Binding an acidic face of a Streptomyces CBM6 domain-containing protein

How does a small protein hold on to a surface so well suited to water? This site on a Streptomyces CBM6 domain-containing protein is rich in aspartate and glutamate, with a few nonpolar side chains and an arginine among them. Covering charged groups strips away their water, and a binder has to repay that cost.

Target sequence: MLERGLAGADFDEQSGVAIVDRTKTAGDAVAPAHGGTAELVHRFCDFGAGVREVTARVAGEGTVELSLDGGPVLATLTLDTPTDGPYAYTDLTAGLVADGVHDVRLRLRGPLRLAHVGFSG

Starting minibinder, 92 residues: MSVREFIRSSPFFRRGFASPGGGLEISFEDDGNSGELRVYLDADDRLSYSIYINGRRVEESEPVRVRSPRELLEAQRAARRALFAWRRRLRQ

Computed backbone of the complex, before any changes:
């Protein structure tokens, strides 16, 4: 069930990911290792009757691309103005129409920290 | 789908479980501390893990039979959460 969203560090598969602090004192987030590109996969994500929007909680600068089941990129979330440090998170929102069960792939680029991805309908 | 079919379908799991003694590796590097999780799957589909902090093994799990892709993913997530619990303790 995706009611609570996907914590960035709670992935099933990864490539190029570093585990980083979500805040200075608590929590976990993910970032591309060495400032490059990283991928995360969350398997068996159940969108239920449907969602219309994806929100990524991010800090820094860069992009998050979302695709389903090995398909094309369906949403791109871009943080093109750096936040006020690696722990200054903002929410980016994009349209996403999906229902039922899918594998979610997130591709991260740039010096970006991803804390959470939420979905709403 | 079987556990073995699921593993073959994923480059990540294929690499991690390709050879005896090899496993999935997840790590962190924090401010003078390092941690590493290794996840193993044996020939009888029993998953176990070991956690290393600063090069020293601090936790080792008992093997658990995984009978489906969901059980495999659940066990792997539990192993990763154990690593993150160690990470949190080190930061306090």
């Amino acid at each position: 069930m995706l009611e609570r969203g996907l914590a960035g560090a709670d992935f099933d598969e990864q490539s190029g990911v570093a585990i980083v602090d979500r805040t200075k004192t608590a929590g976990d987030a993910v970032a591309p290792a060495h400032g490059g590109t990283a991928e995360l996969v969350h398997r068996f994500c159940d969108f239920g009757a449907g969602v219309r929007e994806v929100t990524a909680r991010v800090a820094g600068e860069g992009t998050v691309e979302l695709s389903l089941d090995g398909g094309p990129v369906l949403a791109t979330l871009t943080l093109d103005t750096p936040t006020d440090g690696p722990y200054a998170y903002t929410d980016l929102t994009a349209g996403l129409v999906a229902d039922g069960v899918h594998d979610v792939r997130l591709r991260l680029r740039g010096p970006l920290r991803l804390a959470h991805v939420g979905f709403s309908g | 789908m079987s556990v073995r079919e699921f593993i073959r379908s994923s480059p990540f799991f294929r690499r991690g479980f390709a050879s005896p003694g090899g496993g999935l590796e997840i790590s962190f590097e924090d401010d003078g501390n390092s941690g590493e999780l290794r996840v193993y799957l044996d020939a009888d589909d029993r998953l176990s893990y070991s956690i290393y902090i600063n090069g020293r093994r601090v936790e080792e799990s008992e093997p658990v039979r995984v009978r489906s892709p969901r059980e495999l993913l659940e066990a792997q997530r539990a192993a990763r959460r154990a690593l993150f619990a160690w990470r949190r303790r080190l930061r306090q």

Every structure here, and every gain, loss or tie, is computed rather than measured. Edits are always to the binder, and each mutant is built from and compared with the incumbent, the best design so far.

1. Binder Ser10, in a loop, hydrogen-bonds to target Glu13, while Arg87 in helix 3 touches target Ile19 and forms salt bridges with Asp21 and Asp28. Does S10P+R87K weaken or strengthen the grip? Prediction: It weakens it greatly. No reliable complex emerges. Proline lacks serine's hydroxyl and lysine offers fewer hydrogen bonds than arginine, so either edit could be responsible.

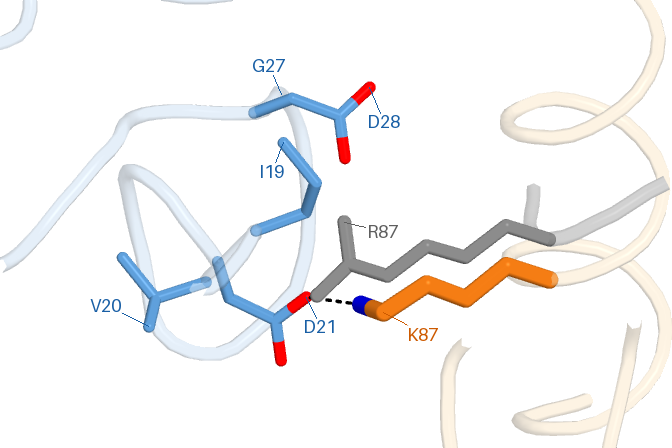
R87K near target Ile19, Asp21 and Asp28, with the old side chain gray, the new one orange and target residues blue. Only one of the repeated predictions is pictured each time, with dashes for its possible hydrogen bonds; some don't hold up in repeat predictions, and the text doesn't count them.

2. Binder Phe84 lies against target Ala9, Ile19 and Asp28, a helical turn from the salt-bridging Arg87. Can F84Y+R87V out-bind the incumbent? Prediction: No, it ties. Tyr84 adds a hydrogen bond to the target's Ala9 backbone, Val87 makes no lasting contact, and binder Arg91 switches from target Asp21 to Asp28. Gains and losses may cancel.

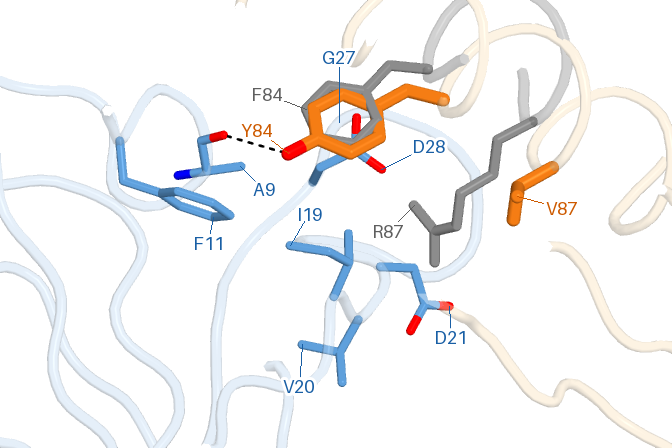
F84Y+R87V near target Ala9, Ile19, Asp21 and Asp28.

3. Binder Gln76 in helix 3 hydrogen-bonds to the backbone of target Asp12. If the binder carried Q76A, would binding get stronger? Prediction: Yes, it would, and the edit is kept. Ala76 has no steady partner, but binder Ile26 now touches target Ile19, and binder Arg77 rests against target Asp10. Binder Asp30 no longer sits near the like-charged target Asp21, although binder Arg80 loses its bonds to target Ala9 and Asp10. The smaller side chain may let the interface settle more comfortably.

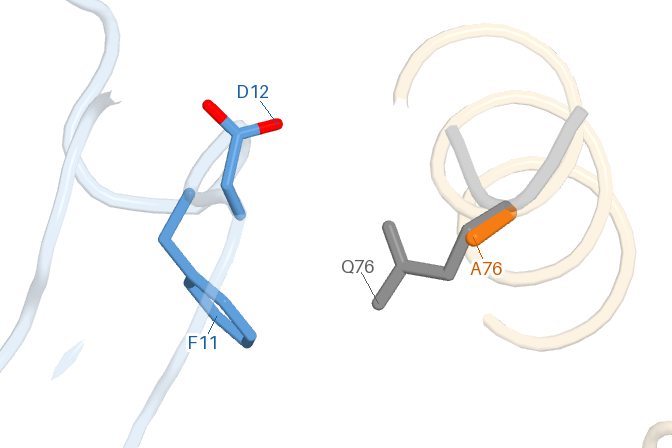
Q76A near target Phe11 and Asp12.

4. Binder Phe12 in helix 2 covers target Glu13 and Gln14, and Arg77 in helix 3 pairs with target Asp10 and Asp12. What is F12L+R77N likely to do to binding? Prediction: Likely diminish it sharply. The mutant cannot be placed with confidence. Losing the ring, the charge or both could explain this.

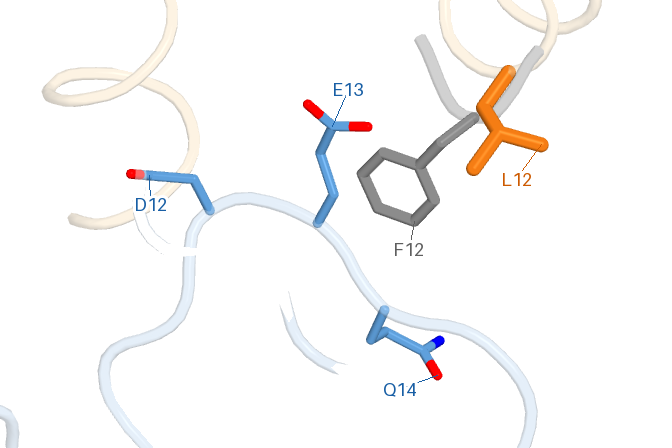
F12L, laid onto the earlier design's pose, near target Asp12, Glu13 and Gln14.

5. Binder Glu25 in strand 1 grazes target Gln14, and Arg91 in helix 3 forms a salt bridge with target Asp21. Which binds more strongly, E25R+R91D or the incumbent? Prediction: The incumbent. Arg25 finds no steady partner, Asp91 sits near target Asp21, and binder Arg77 loses target Asp10. Repulsion between the acids is a plausible cause, though neither edit is tested alone.

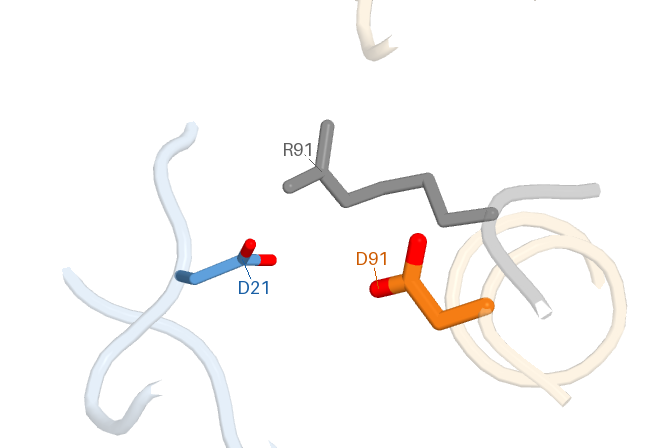
R91D near target Asp21.

6. Binder Tyr52 in strand 3 has no lasting contact with the target. Does Y52F loosen or tighten the grip? Prediction: Neither, it is essentially unchanged, and the incumbent stays. Phe52 also remains off the interface, suggesting that the hydroxyl matters little. Binder Arg77 loses target Asp10 and binder Phe84 loses target Ala9, without evident cost.

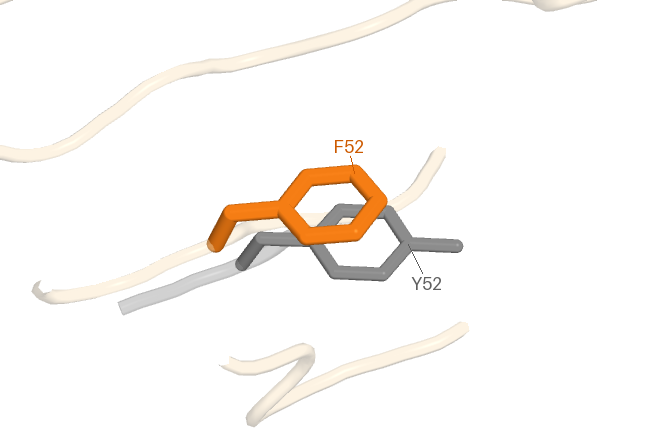
Y52F, with no target residue close enough to draw.

7. Binder Arg77 forms salt bridges with target Asp10 and Asp12. Can R77Q out-bind the incumbent? Prediction: No, it falls short. Gln77 manages only a hydrogen bond to the target's Asp10 backbone. A neutral amide seems a poor substitute for a positive charge between these acids.

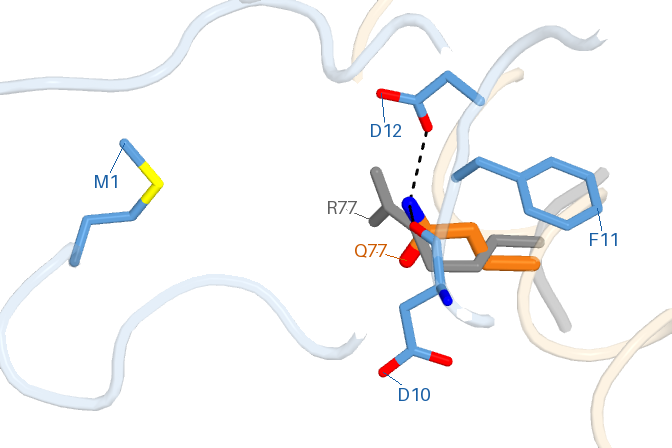
R77Q near target Asp10, Phe11 and Asp12.

8. Binder Ser10 hydrogen-bonds to target Glu13. If the binder carried S10Y, would it hold more tightly? Prediction: No, binding would weaken greatly. No dependable binding arrangement is found. Tyrosine carries its hydroxyl much farther from the backbone, so it probably cannot reproduce serine's bond and may crowd the loop.

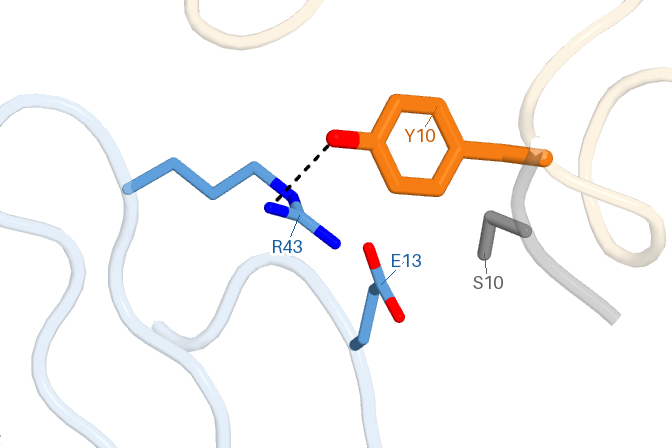
S10Y near target Glu13 and Arg43.

9. Binder Pro69, early in helix 3, rests against target Phe44. What is P69N likely to do to binding? Prediction: Likely reduce it severely. The binder's placement becomes uncertain. Proline's compact nonpolar ring presumably suits the aromatic surface better than a polar amide, and may also steady the start of the helix.

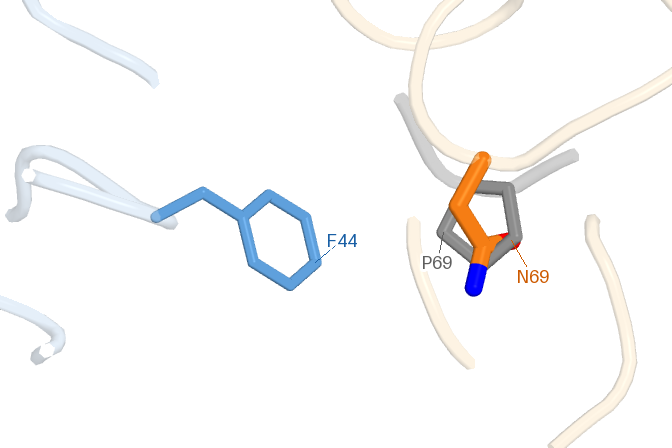
P69N, laid onto the earlier design's pose, near target Phe44.

10. Binder Phe6 in helix 1 leans on target Arg43, and binder Phe12 on target Glu13 and Gln14. How does F6Y+F12M rank against the incumbent? Prediction: The incumbent binds far more strongly. With no trustworthy complex to inspect, the effects of the added hydroxyl and the lost ring cannot be separated.

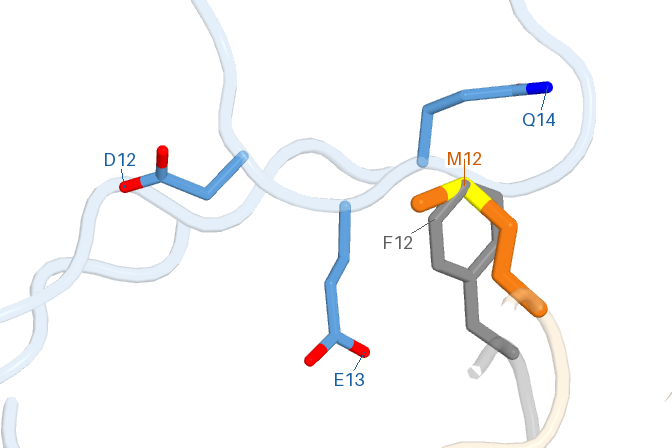
F12M near target Asp12, Glu13 and Gln14.

11. Binder Phe12 lies across target Glu13 and Gln14, while Leu72 in helix 3 has no steady target partner. Does F12Y+L72F weaken or strengthen the grip? Prediction: It strengthens it greatly, and both edits are kept. The contacts do not explain why. Tyr12 touches the same residues, Phe72 stays off the interface, and the binder loses Arg77's salt bridge to target Asp10 and Phe84's contact with target Ala9. Tyrosine may suit the polar surroundings, or Phe72 may brace the binder's fold.

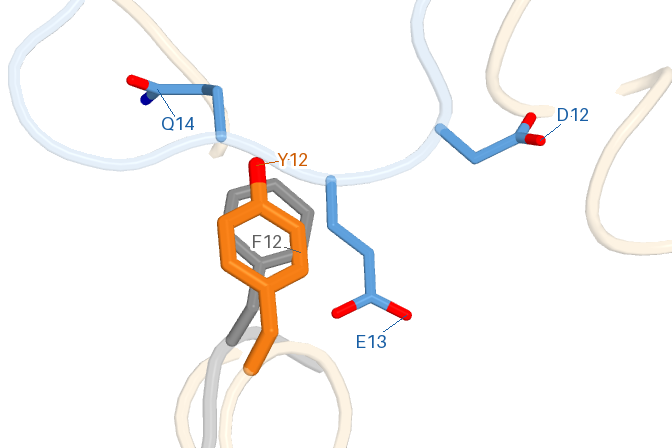
F12Y near target Asp12, Glu13 and Gln14.

12. In binder helix 2, Phe13 touches target Glu13 and Gly16 makes no lasting contact. Can F13Y+G16L out-bind the incumbent? Prediction: Yes, it can, and both edits carry forward. Tyr13 keeps that contact and hydrogen-bonds to the target's Asp12 backbone, while binder Phe84 regains target Ala9. The new bond may help, but so may Leu16, which stays off the target yet favors a helix more than glycine does.

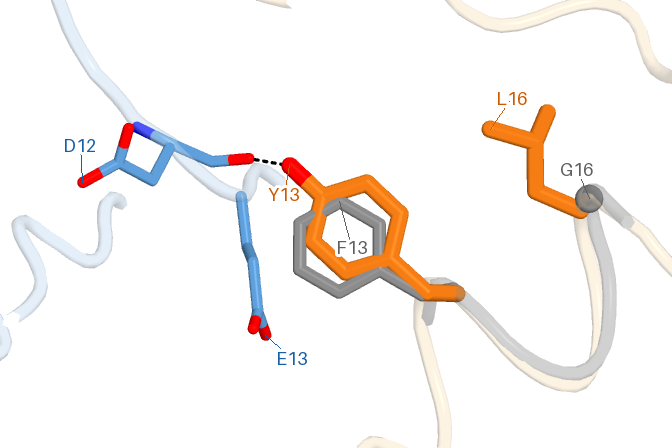
F13Y+G16L near target Asp12 and Glu13.

13. In binder helix 3, Arg70 lies along target Phe44, while Arg80 touches target Phe11 and Asp12 and hydrogen-bonds to the Phe11 backbone. With R70H+R80H, would binding get stronger? Prediction: No, it would weaken sharply. The histidines retain the phenylalanine contacts and the bond, but His80 misses target Asp12 and binder Arg77 leaves target Asp10. Shorter, mostly neutral side chains probably complement this acidic face less well.

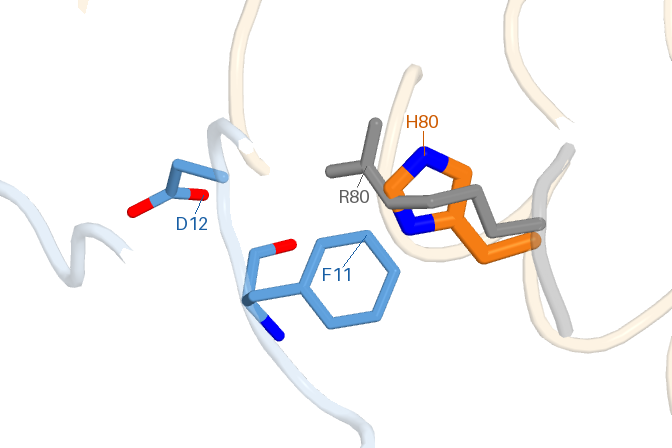
R80H near target Phe11 and Asp12.

14. Binder Leu73 in helix 3 nestles against target Asp12, Arg43 and Phe44. What is L73V likely to do to binding? Prediction: Likely diminish it. Val73 keeps the latter two partners but loses Asp12. Binder Arg77 shifts from target Asp10 toward Asp12 and the Arg43 backbone, and binder Arg80 pairs with target Asp12. These adjustments apparently cannot make up for valine's shorter reach.

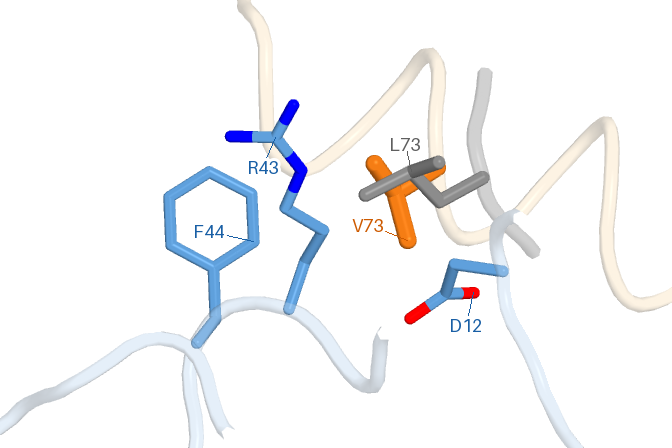
L73V near target Asp12, Arg43 and Phe44.

15. Binder Phe84 spans target Ala9, Ile19 and Asp28. Which binds more strongly, F84L or the incumbent? Prediction: The incumbent, by a wide margin. Leu84 misses target Ala9, and binder Arg80 and Arg87 lose their contacts with target Asp12 and Val20, respectively. This patch seems to need the breadth of an aromatic ring.

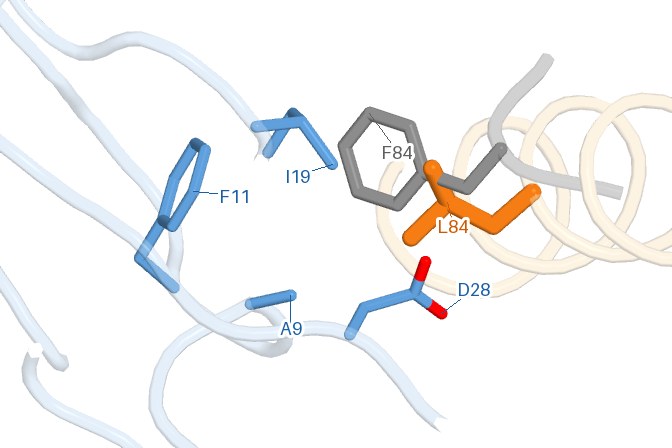
F84L near target Ala9, Phe11, Ile19 and Asp28.

16. Binder Ile26 in strand 1 touches target Phe11, Gln14 and Ile19, and binder Arg80 engages target Phe11 and Asp12. Does I26S+R80L loosen or tighten the grip? Prediction: It loosens it greatly. Ser26 only brushes target Gln14, Leu80 touches target Phe11 without the backbone bond, and binder Phe84 loses target Asp28. Reduced nonpolar cover and the missing arginine may both contribute.

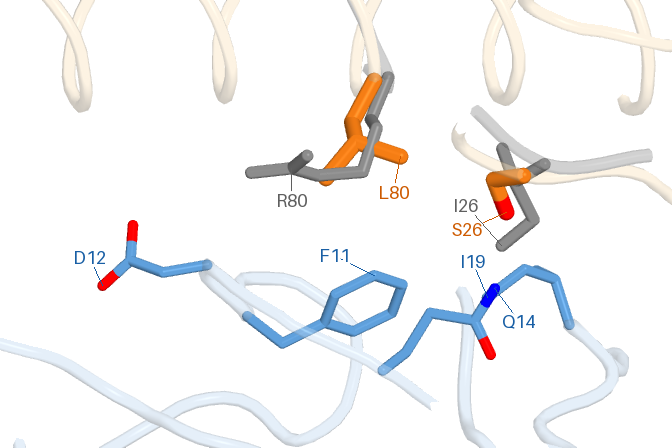
I26S+R80L near target Phe11, Asp12, Gln14 and Ile19.

17. Binder Pro69 and Leu73 both meet target Phe44, and Leu73 also reaches target Asp12 and Arg43. Can P69E+L73F out-bind the incumbent? Prediction: No, it falls far short. Phe73 keeps leucine's partners, Glu69 trades target Phe44 for a salt bridge with Arg43, and binder Arg80 pairs with target Asp12. However, binder Phe6, Ser10 and Arg77 lose target Phe44, Glu13 and Asp10, respectively. The new charge pairs apparently cannot repay the disturbed fit.

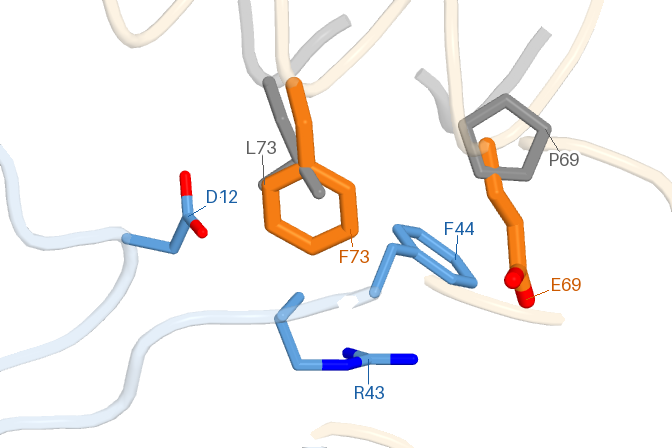
P69E+L73F near target Asp12, Arg43 and Phe44.

18. Binder Tyr12 rests on target Glu13 and Gln14. If the binder carried Y12R, would binding get stronger? Prediction: No, it would become much weaker. Arg12 only skims target Asp12, Glu13 and Gln14. Despite the nearby acids, a ring's flat surface seems to matter more here than positive charge.

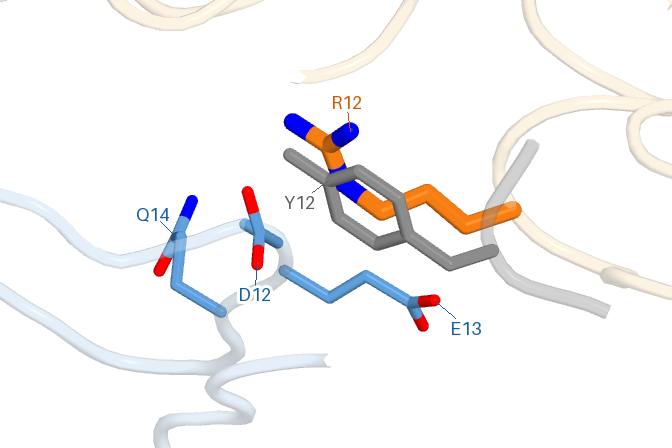
Y12R near target Asp12, Glu13 and Gln14.

19. Binder Phe6 contacts target Arg43 and Phe44, and binder Phe84 covers target Ala9, Ile19 and Asp28. What is F6H+F84Y likely to do to binding? Prediction: Likely diminish it greatly. His6 replaces its packing with a hydrogen bond to target Arg43, and Tyr84 adds one to the target's Ala9 backbone. Binder Arg80 pairs with target Asp12, while binder Ile26 loses target Gln14. Since F84Y is part of a tie in mutant 2, suspicion falls on F6H, though neither edit is isolated.

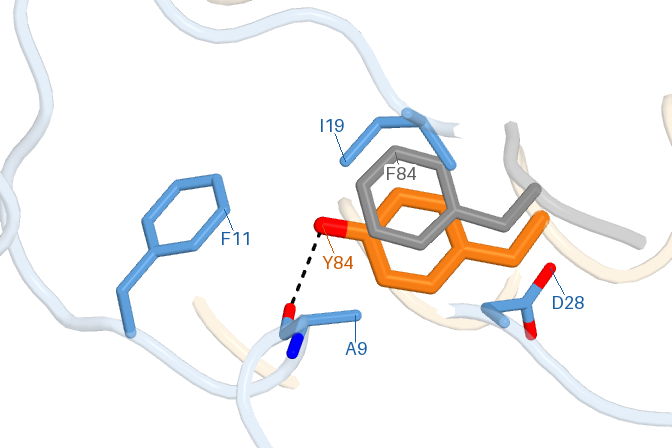
F84Y near target Ala9, Phe11, Ile19 and Asp28.

The best design overall is mutant 12, which carries F12Y+F13Y+G16L+L72F+Q76A. Its interface is modelled with confidence, and it is predicted to bind far better than the starting design.

Final sequence: MSVREFIRSSPYYRRLFASPGGGLEISFEDDGNSGELRVYLDADDRLSYSIYINGRRVEESEPVRVRSPREFLEAARAARRALFAWRRRLRQ

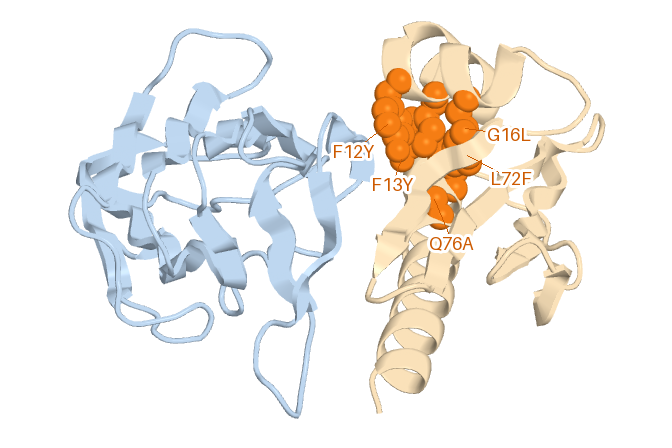
The whole final complex, with the target pale blue, the binder pale orange and side chains that differ from the start as orange spheres.

What, then, does this target want from a binder? The predictions favor arginines along helix 3, facing target Asp10, Asp12 and Asp21. The evidence is clearest for binder Arg77, with Arg80, Arg81, Arg87 and Arg91 also lining the interface, although Arg87 can be lost alongside F84Y without evident cost.

They also favor well-fitted nonpolar side chains: binder Phe6, Pro69 and Leu73 around target Phe44, binder Ile26 against target Phe11, and an aromatic ring at binder position 84 over target Ala9 and Ile19. Near target Glu13, the preferred binder has a small hydrogen-bonding serine at 10 and rings at 12 and 13. Tyrosines at those two positions bring predicted gains when accompanied by Phe72 and Leu16, respectively, and alanine at 76 does so on its own.

The predictions argue against shortening binder residues 73 or 84, neutralizing 77, putting a bulky residue at 10 or a polar one at 69, and probably against an acid at 91. Above all, they discourage giving up a snug ring for a charge simply because an opposite charge lies nearby.